Target, the putative monooxygenase YcnE: MIKIVAKNTVKEGKKEELLLLIKELVDKSRAEEGNISYDLCEDINDSNVLTFIEEWKDQDAIDKHNATEHFTRLVPKIGALTIAEGSEIRLYTKVL

Starting antibody Fv, numbered sequentially along each chain: VH: EVQLVESGGGLVKPGGSLKLSCTASGFPFSLFRMSWVRQTPEKRLEWVAFIRSSGSETYYPDTVKGRFTISRDNAENTLYLQMSSLKSEDTAIYYCARGILGAIEYWGLGTTLTVSS VL: DIQMTQSPSSLSASLGGRVTITCKASQDVVFFLAWYQHKPGKGPRLLIHYIRFRAPGIPSRFSGSGSGRDYSFSISNLEPEDVATYYCLQSKGGMSFGAGTKLELK

In silico complex, binder last:
């Protein structure tokens, strides 16, 4: 199992538009066979910092996710509504 | 810490064969897809093989398809590249590589193959 | 296969300066674009993946941008350790590297 934590910061005035795109991405990603969980979380100290917290079966499941119609259509649109500064993606494996 | 250690390089004549190995440690090998990438004498980087985490699917560029075979032993944390019908163009440093999220995050130090008469 | 056209092939710049390297893909690579630093005697080092996400431990003076077929990578506040060859990688269809850009300091 691989966990992905992808931190994004929304552009000023774009949060409502961003959340509509992410709603669809979340719903469709949760329907993928290899997805264990897929959540968008808000930083408790900065409401413009929105973090994807995802769990996938393995790398192959992530590769299939990256090839889906919803990923290839929505992720570029989501990226256009976020700023580059502070962006971070980290991957984890579970030890406990 | 992640470690990828390649071995098995050497000097081979054109038309010959050689098998490279890569021993992995510091991560759950069976969860990750693996690749072989080579650097030519001209300093170009070229991928040469890609294998799914289970070993069920393999992919190759046309330049090596039919001549190279990537395989893995998940119980031994080992990646292999069997090369045959070698050409002078195959002379390169061969890197074992672990990819993440559409990129290659970790590379070994490489093992050198020289194909020469 | 997706071809990556990287330019320039070499750069010379001053300490503290800024450089920009570009890659043009033969097809839309969507989000699957990465940048690498390569120094002699070492394996390549991932700097940026998914166009703009820095790998863990990579300083903020490294940045990436772009969309569709056109991508840029910049280094600001150049330091002596930045002397290296830089490559882009697409991984949307197979994997293809740019030809590399050799960065030297004046």
């Amino acid at each position: 199992m691989i966990k992905i934590v992808a931190k994004n910061t929304v552009k000023e005035g774009k949060k409502e538009e961003l959340l509509l795109l992410i709603k669809e991405l979340v719903d469709k990603s949760r329907a993928e066979e290899g997805n264990i969980s897929y959540d968008l979380c808000e930083d408790i100290n900065d409401s413009n910092v929105l973090t994807f917290i995802e769990e996938w079966k393995d790398q192959d499941a992530i590769d299939k996710h990256n090839a889906t119609e919803h990923f290839t259509r929505l992720v570029p649109k989501i990226g256009a509504l976020t700023i580059a500064e502070g962006s971070e993606i980290r991957l984890y494996t579970k030890v406990l | 810490e992640v470690q990828l250690v390649e071995s098995g390089g050497g000097l081979v004549k054109p038309g010959g064969s050689l098998k490279l190995s890569c021993t992995a440690s510091g991560f759950p090998f069976s969860l990750f897809r693996m690749s072989w990438v080579r650097q030519t004498p001209e300093k170009r980087l070229e991928w040469v093989a890609f294998i799914r985490s289970s070993g069920s699917e393999t992919y190759y560029p046309d330049t090596v398809k039919g001549r190279f075979t990537i395989s893995r032993d998940n119980a031994e944390n080992t990646l292999y590249l069997q090369m045959s019908s070698l050409k002078s163009e195959d002379t390169a440093i061969y890197y074992c590589a672990r990819g993440i999220l559409g990129a290659i995050e970790y590379w070994g130090l490489g093992t050198t193959l020289t194909v020469s008469s | 296969d997706i071809q990556m056209t990287q330019s320039p092939s070499s750069l010379s710049a001053s300490l503290g300066g800024r450089v920009t390297i570009t890659c043009k893909a033969s097809q839309d690579v969507v989000f699957f674009l990465a940048w690498y630093q390569h120094k002699p005697g070492k394996g390549p080092r991932l700097l940026i993946h998914y166009i703009r996400f820095r790998a863990p431990g990579i300083p903020s003076r490294f940045s990436g941008s772009g969309s569709g077929r056109d991508y840029s990578f910049s280094i600001s506040n150049l330091e002596p350790e930045d002397v290296a060859t830089y490559y882009c990688l697409q991984s949307k269809g197979g994997m293809s590297f740019g030809a590399g850009t050799k960065l030297e300091l004046k």

The site spanned strands and helices of YcnE. The heavy chain met target D60 and D63, along with I2, I89 and L91. The light chain covered helical N66, F71, V75 and P76 and strand residues S87 to R90. All structures and binding effects were predictions from modelled interfaces, not measurements. Each variant was built on the baseline, the best design up to that point.

## Variant 1

Upon light F31->K/F53->Y, the complex was predicted to form less readily. Light K31 kept the contact with target V75, but brought a charge to a nonpolar patch, a plausible cost. Light Y53 retained the packing on target S87, E88 and I89 and added a hydrogen bond to N8.

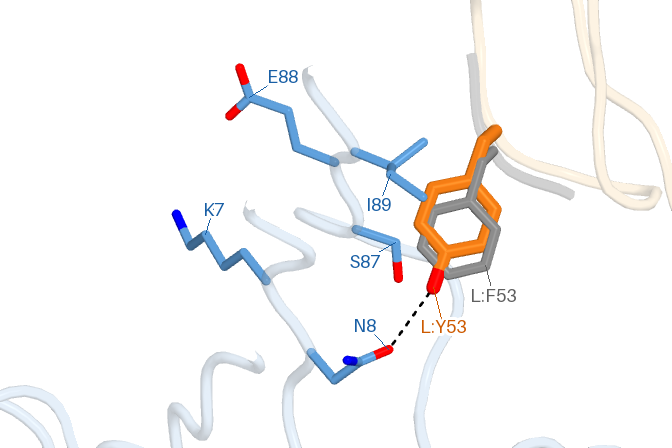
Light F53->Y near target N8 and S87 to I89, with the old side chain gray, the new one orange and target residues blue. Each close-up shows one of several predicted models, with close polar atoms joined by dashes; the description keeps to bonds found in a majority of the models.

## Variant 2

Relative to the baseline, light V29->I seemed to leave predicted complex formation unaffected. Neither side chain steadily touched the target, although neighboring light V30 lost its contact with target T72.

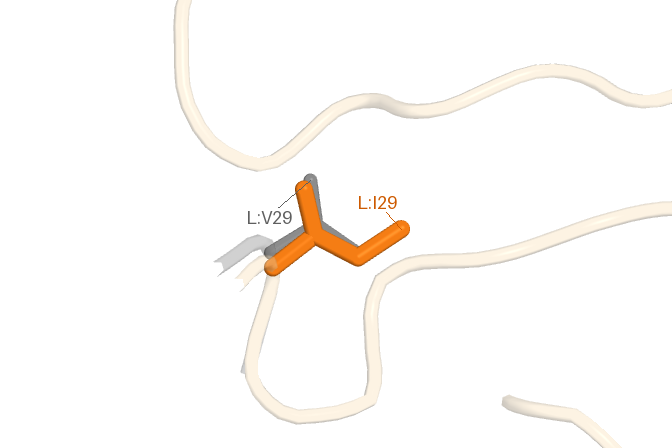
Light V29->I, with no target residue close enough to draw.

## Variant 3

Applied to the baseline, heavy I100->Y favored predicted binding and was carried forward. Both residues packed against target L91 from CDR-H3. The contacts alone did not explain the gain, but the broader ring may have covered the leucine better.

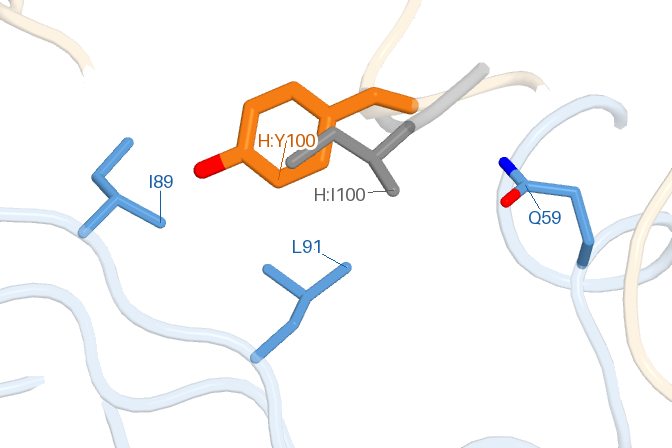
Heavy I100->Y near target Q59, I89 and L91.

## Variant 4

Light F53->Y was evaluated alone, and the prediction was neutral. Its hydroxyl again bonded to target N8 while the ring kept its strand contacts. The bond may only have repaid the cost of removing water. This pointed to light K31 as the likelier liability in variant 1.

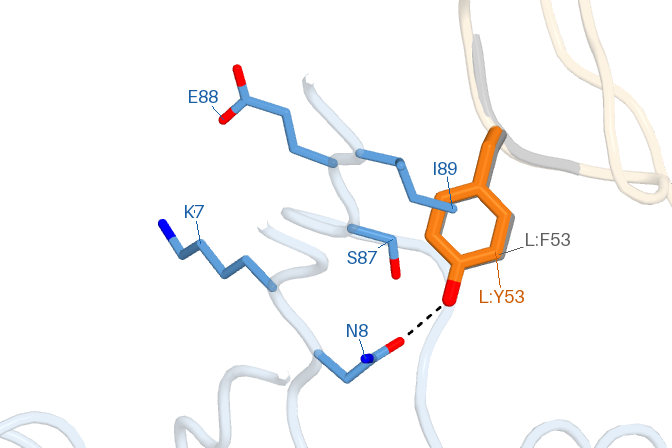
Light F53->Y near target N8, S87, E88 and I89.

## Variant 5

Upon heavy R33->E, the modelled complex formed less readily. The CDR-H1 arginine had made a salt bridge with target D63, whereas glutamate placed a negative charge near both D60 and D63. Repulsion probably outweighed the new backbone hydrogen bonds to target Q59.

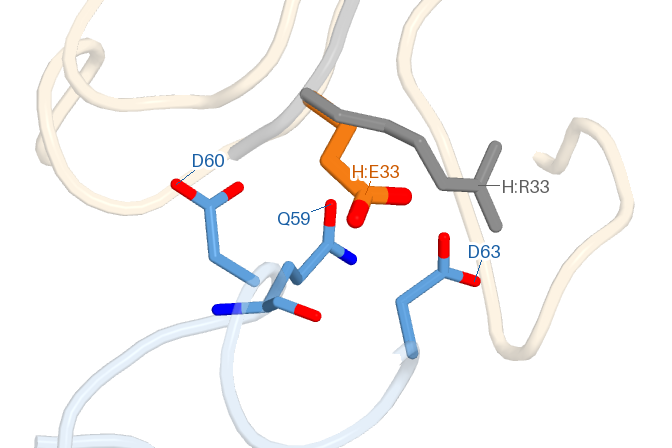
Heavy R33->E near target Q59, D60 and D63.

## Variant 6

Relative to the baseline, heavy Y100->L/light F53->Y was predicted to disfavor complex formation. Heavy L100 still touched target L91, and light Y53 bonded to N8. Because the light mutation alone had been neutral, the loss probably came from replacing the heavy-chain ring with an aliphatic side chain.

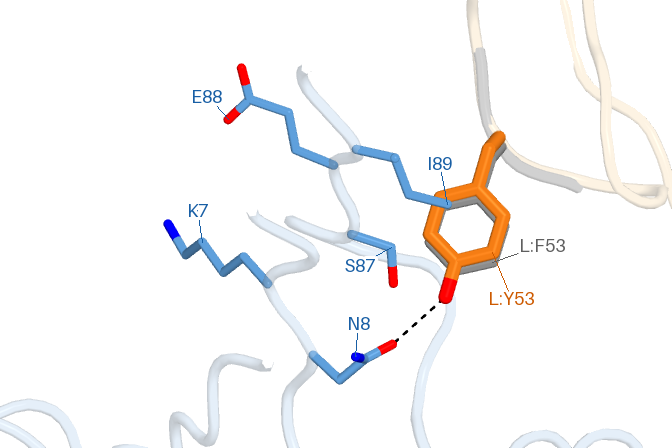
Light F53->Y near target N8 and S87 to I89.

## Variant 7

Heavy Y100->H/light V30->Y strongly disfavored predicted binding. The smaller, more polar heavy H100 remained against target L91. Light V30 had touched target T72 and P76, but the bulkier tyrosine kept only T72. Either mutation could have caused the drop.

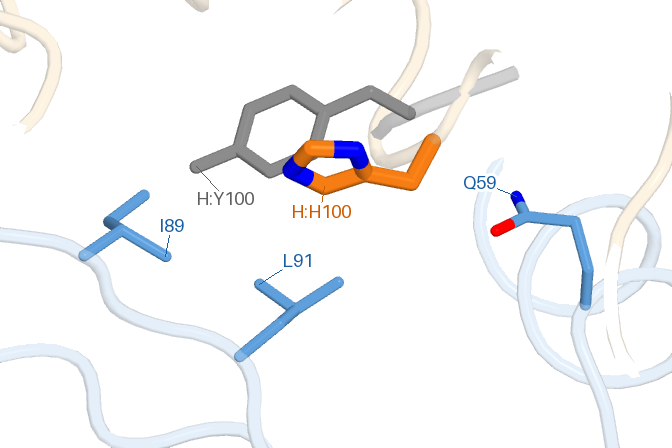
Heavy Y100->H near target Q59, I89 and L91.

## Variant 8

Heavy L31->V/R52->Q was evaluated, and the computed effect was neutral. Heavy V31 preserved the packing on target I2 and D58 and the backbone bond to Q59. Heavy Q52 stayed against target D60 but gave up the salt bridge to D63, which therefore appeared dispensable unless the valine compensated.

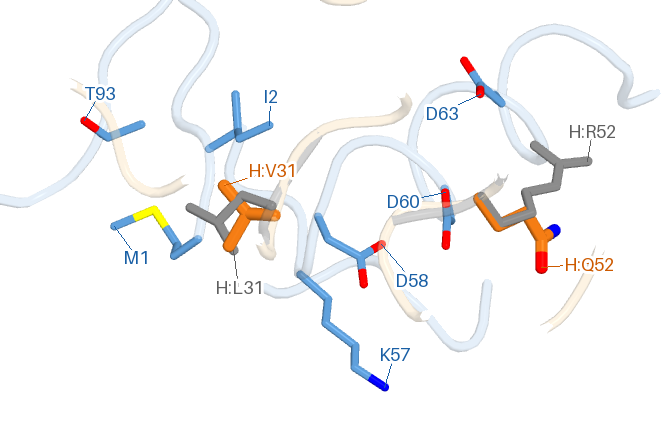
Heavy L31->V/R52->Q near target I2, D58, D60 and D63.

## Variant 9

Upon heavy L101->I/light R52->Q, the complex was predicted to form about as readily. Heavy I101 covered target I89 and L91 as leucine had. Light Q52 exchanged hydrogen bonds to target T82 and the I83 backbone for packing on A84, suggesting that those loop bonds were replaceable.

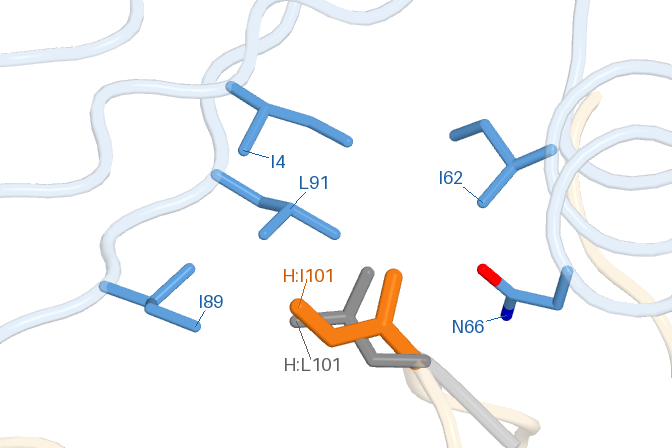
Heavy L101->I near target I4, I62, I89 and L91.

## Variant 10

Relative to the baseline, light F53->I left modelled complex formation about the same. Isoleucine lost the contact with target S87 but kept E88 and I89, so this part of the strand did not appear to require a ring.

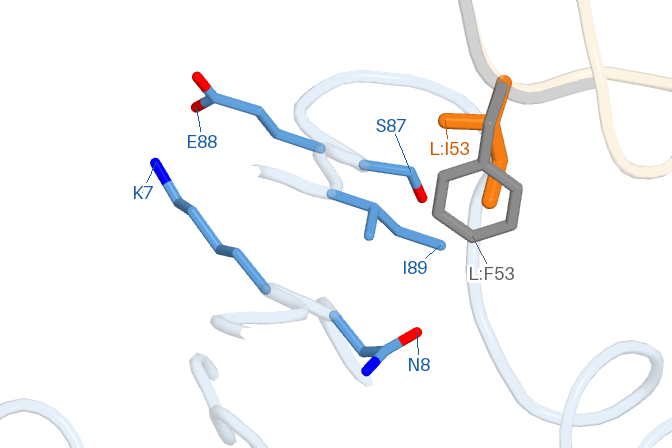
Light F53->I near target S87, E88 and I89.

## Variant 11

Heavy T58->S/light F31->V favored predicted binding, and the pair entered the baseline. Heavy position 58 made no steady target contact with either residue. Light V31 packed on target F71 and P76, where phenylalanine had touched V75. Light Y50 also reached target F71, and heavy Y100 bonded to the I89 backbone. The compact valine may have let the helix sit closer, although neither mutation was tested alone.

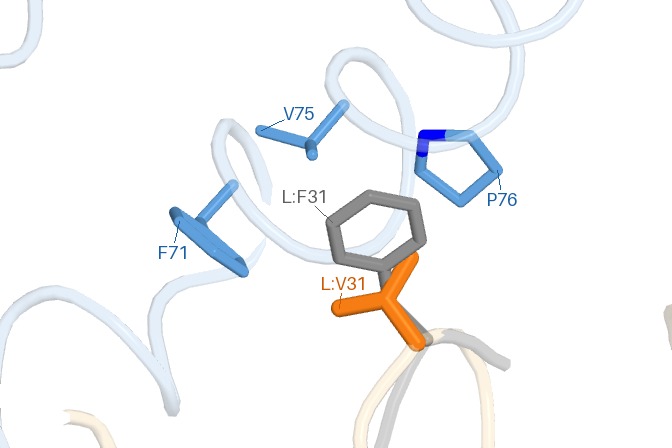
Light F31->V near target F71, V75 and P76.

## Variant 12

For heavy S53->T, the predicted effect on binding was neutral. Threonine kept the backbone and side-chain hydrogen bonds to target D60, as expected of another small hydroxyl residue. Added packing on target D58 brought no evident benefit.

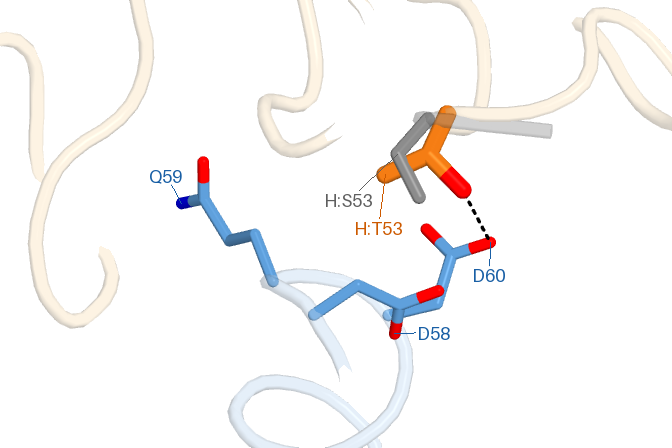
Heavy S53->T near target D58, Q59 and D60.

## Variant 13

Upon heavy R52->E/Y100->E, the modelled complex formed far less readily. Heavy E52 lost the salt bridge to target D63 and set a like charge beside D60. Heavy E100 lost the bond to the target I89 backbone and placed a carboxylate against nonpolar L91. Both were plausible penalties, and their shares were unresolved.

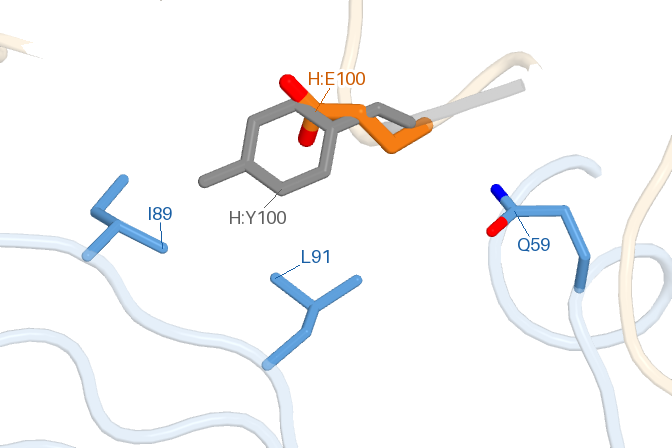
Heavy Y100->E near target Q59, I89 and L91.

## Variant 14

Relative to the baseline, heavy R33->H/light R52->T was predicted to disfavor complex formation. Heavy H33 replaced the salt bridge to target D63 with hydrogen bonds to D60 and D63, while nearby heavy L31 lost its hold on I2, D58 and Q59. Light T52 traded bonds to target T82 and S87 for packing on A84. A similar trade had been tolerated in variant 9, making the heavy mutation the likelier, though unproven, cause.

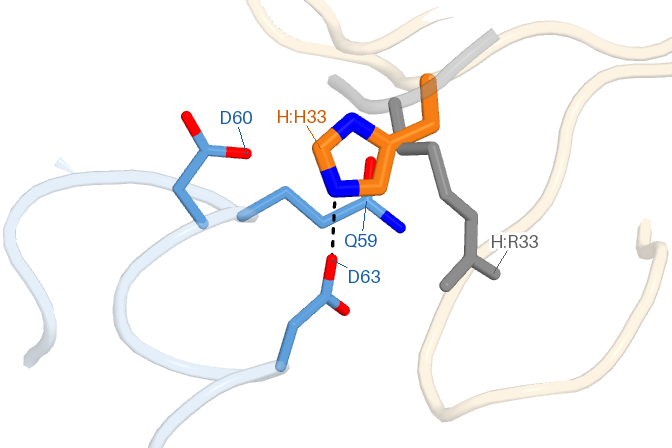
Heavy R33->H near target Q59, D60 and D63.

## Variant 15

Applied to the baseline, heavy L31->F/light F32->N strongly disfavored predicted binding. Heavy F31 kept target I2 and the Q59 backbone bond, shifting from D58 to M1. Light F32 had packed on target N66 and F71, whereas asparagine only grazed N66, and light V31 lost P76. Uncovering the helix was a likely cost, but crowding by heavy F31 could not be excluded.

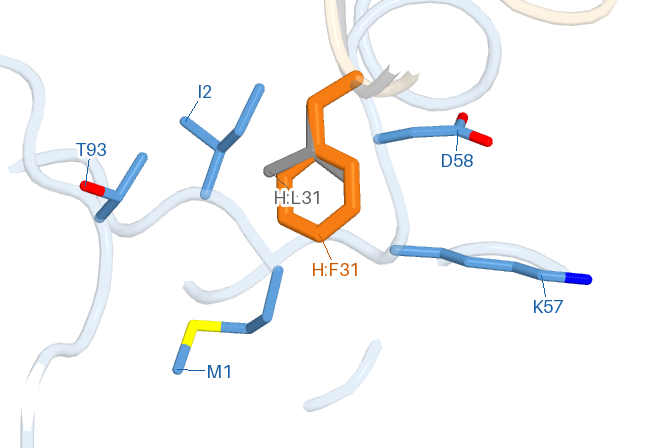
Heavy L31->F near target M1, I2 and D58.

## Variant 16

Light F53->Y/A55->I was evaluated, and the prediction was favorable, so both mutations were kept. Light Y53 again added the bond to target N8, while neither residue at light 55 steadily touched the target. Light V31 gained target V75, and heavy G99 gained a backbone bond to Q59. As the tyrosine alone had been neutral on an earlier baseline, isoleucine may have helped indirectly by supporting CDR-L2, but its effect was not isolated.

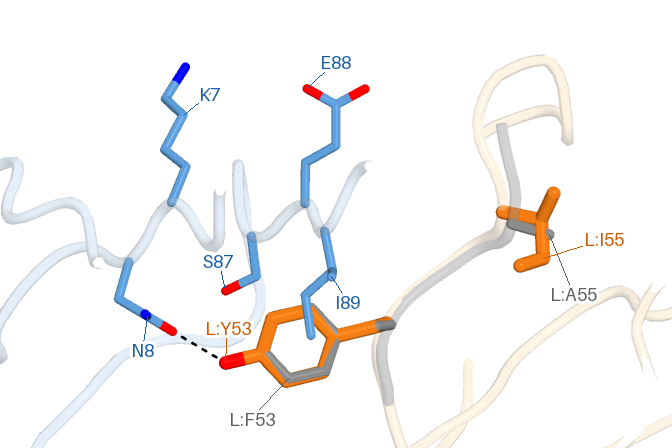
Light F53->Y/A55->I near target N8 and S87 to I89.

## Variant 17

Upon heavy R52->I, the complex was predicted to form about as readily. In this baseline the arginine only packed against target D60, with no salt bridge, and isoleucine did the same. As in variant 8, a positive charge seemed unnecessary here.

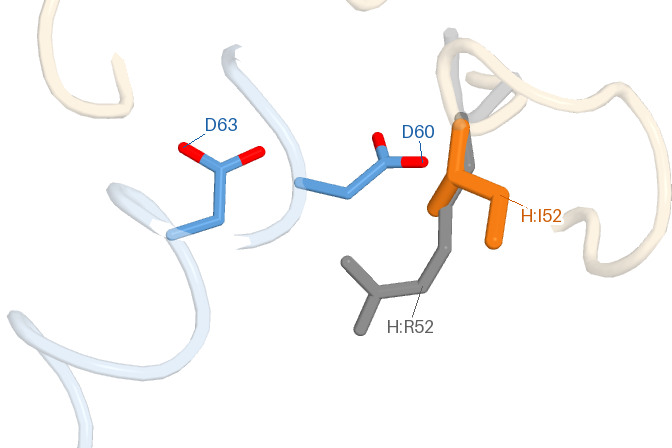
Heavy R52->I near target D60 and D63.

## Final design and site preferences

The best design was variant 16, carrying heavy T58->S/I100->Y and light F31->V/F53->Y/A55->I. It was predicted to bind far better than the start, with a confidently modelled interface.

Final sequence: VH: EVQLVESGGGLVKPGGSLKLSCTASGFPFSLFRMSWVRQTPEKRLEWVAFIRSSGSESYYPDTVKGRFTISRDNAENTLYLQMSSLKSEDTAIYYCARGYLGAIEYWGLGTTLTVSS VL: DIQMTQSPSSLSASLGGRVTITCKASQDVVVFLAWYQHKPGKGPRLLIHYIRYRIPGIPSRFSGSGSGRDYSFSISNLEPEDVATYYCLQSKGGMSFGAGTKLELK

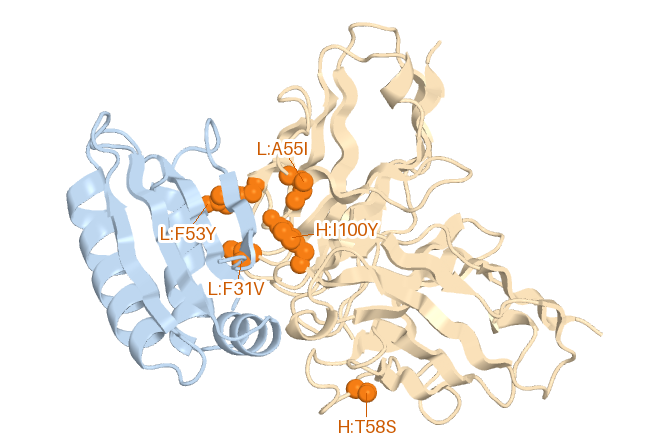
The final complex, with the target pale blue, the binder pale orange and side chains that differ from the start as orange spheres.

On the strand surface around target I89 and L91, the predictions favored tyrosine at heavy 100 over isoleucine or leucine, with leucine or isoleucine at heavy 101. Light 53 accepted phenylalanine, tyrosine or isoleucine. On the helical patch of target F71, V75 and P76, they favored compact valines at light 30 and 31 beside aromatic light F32, although this evidence came from paired mutations.

At target D60 and D63, the predictions favored arginine at heavy 33 and a small hydroxyl residue at heavy 53, while heavy 52 tolerated uncharged side chains. Leucine or valine suited heavy 31, against target I2. The changes to avoid were acidic residues facing the aspartates and, less certainly, charged or small polar residues against the nonpolar patches and large rings at light 30 or heavy 31. An extra hydrogen bond alone did not reliably improve predicted binding.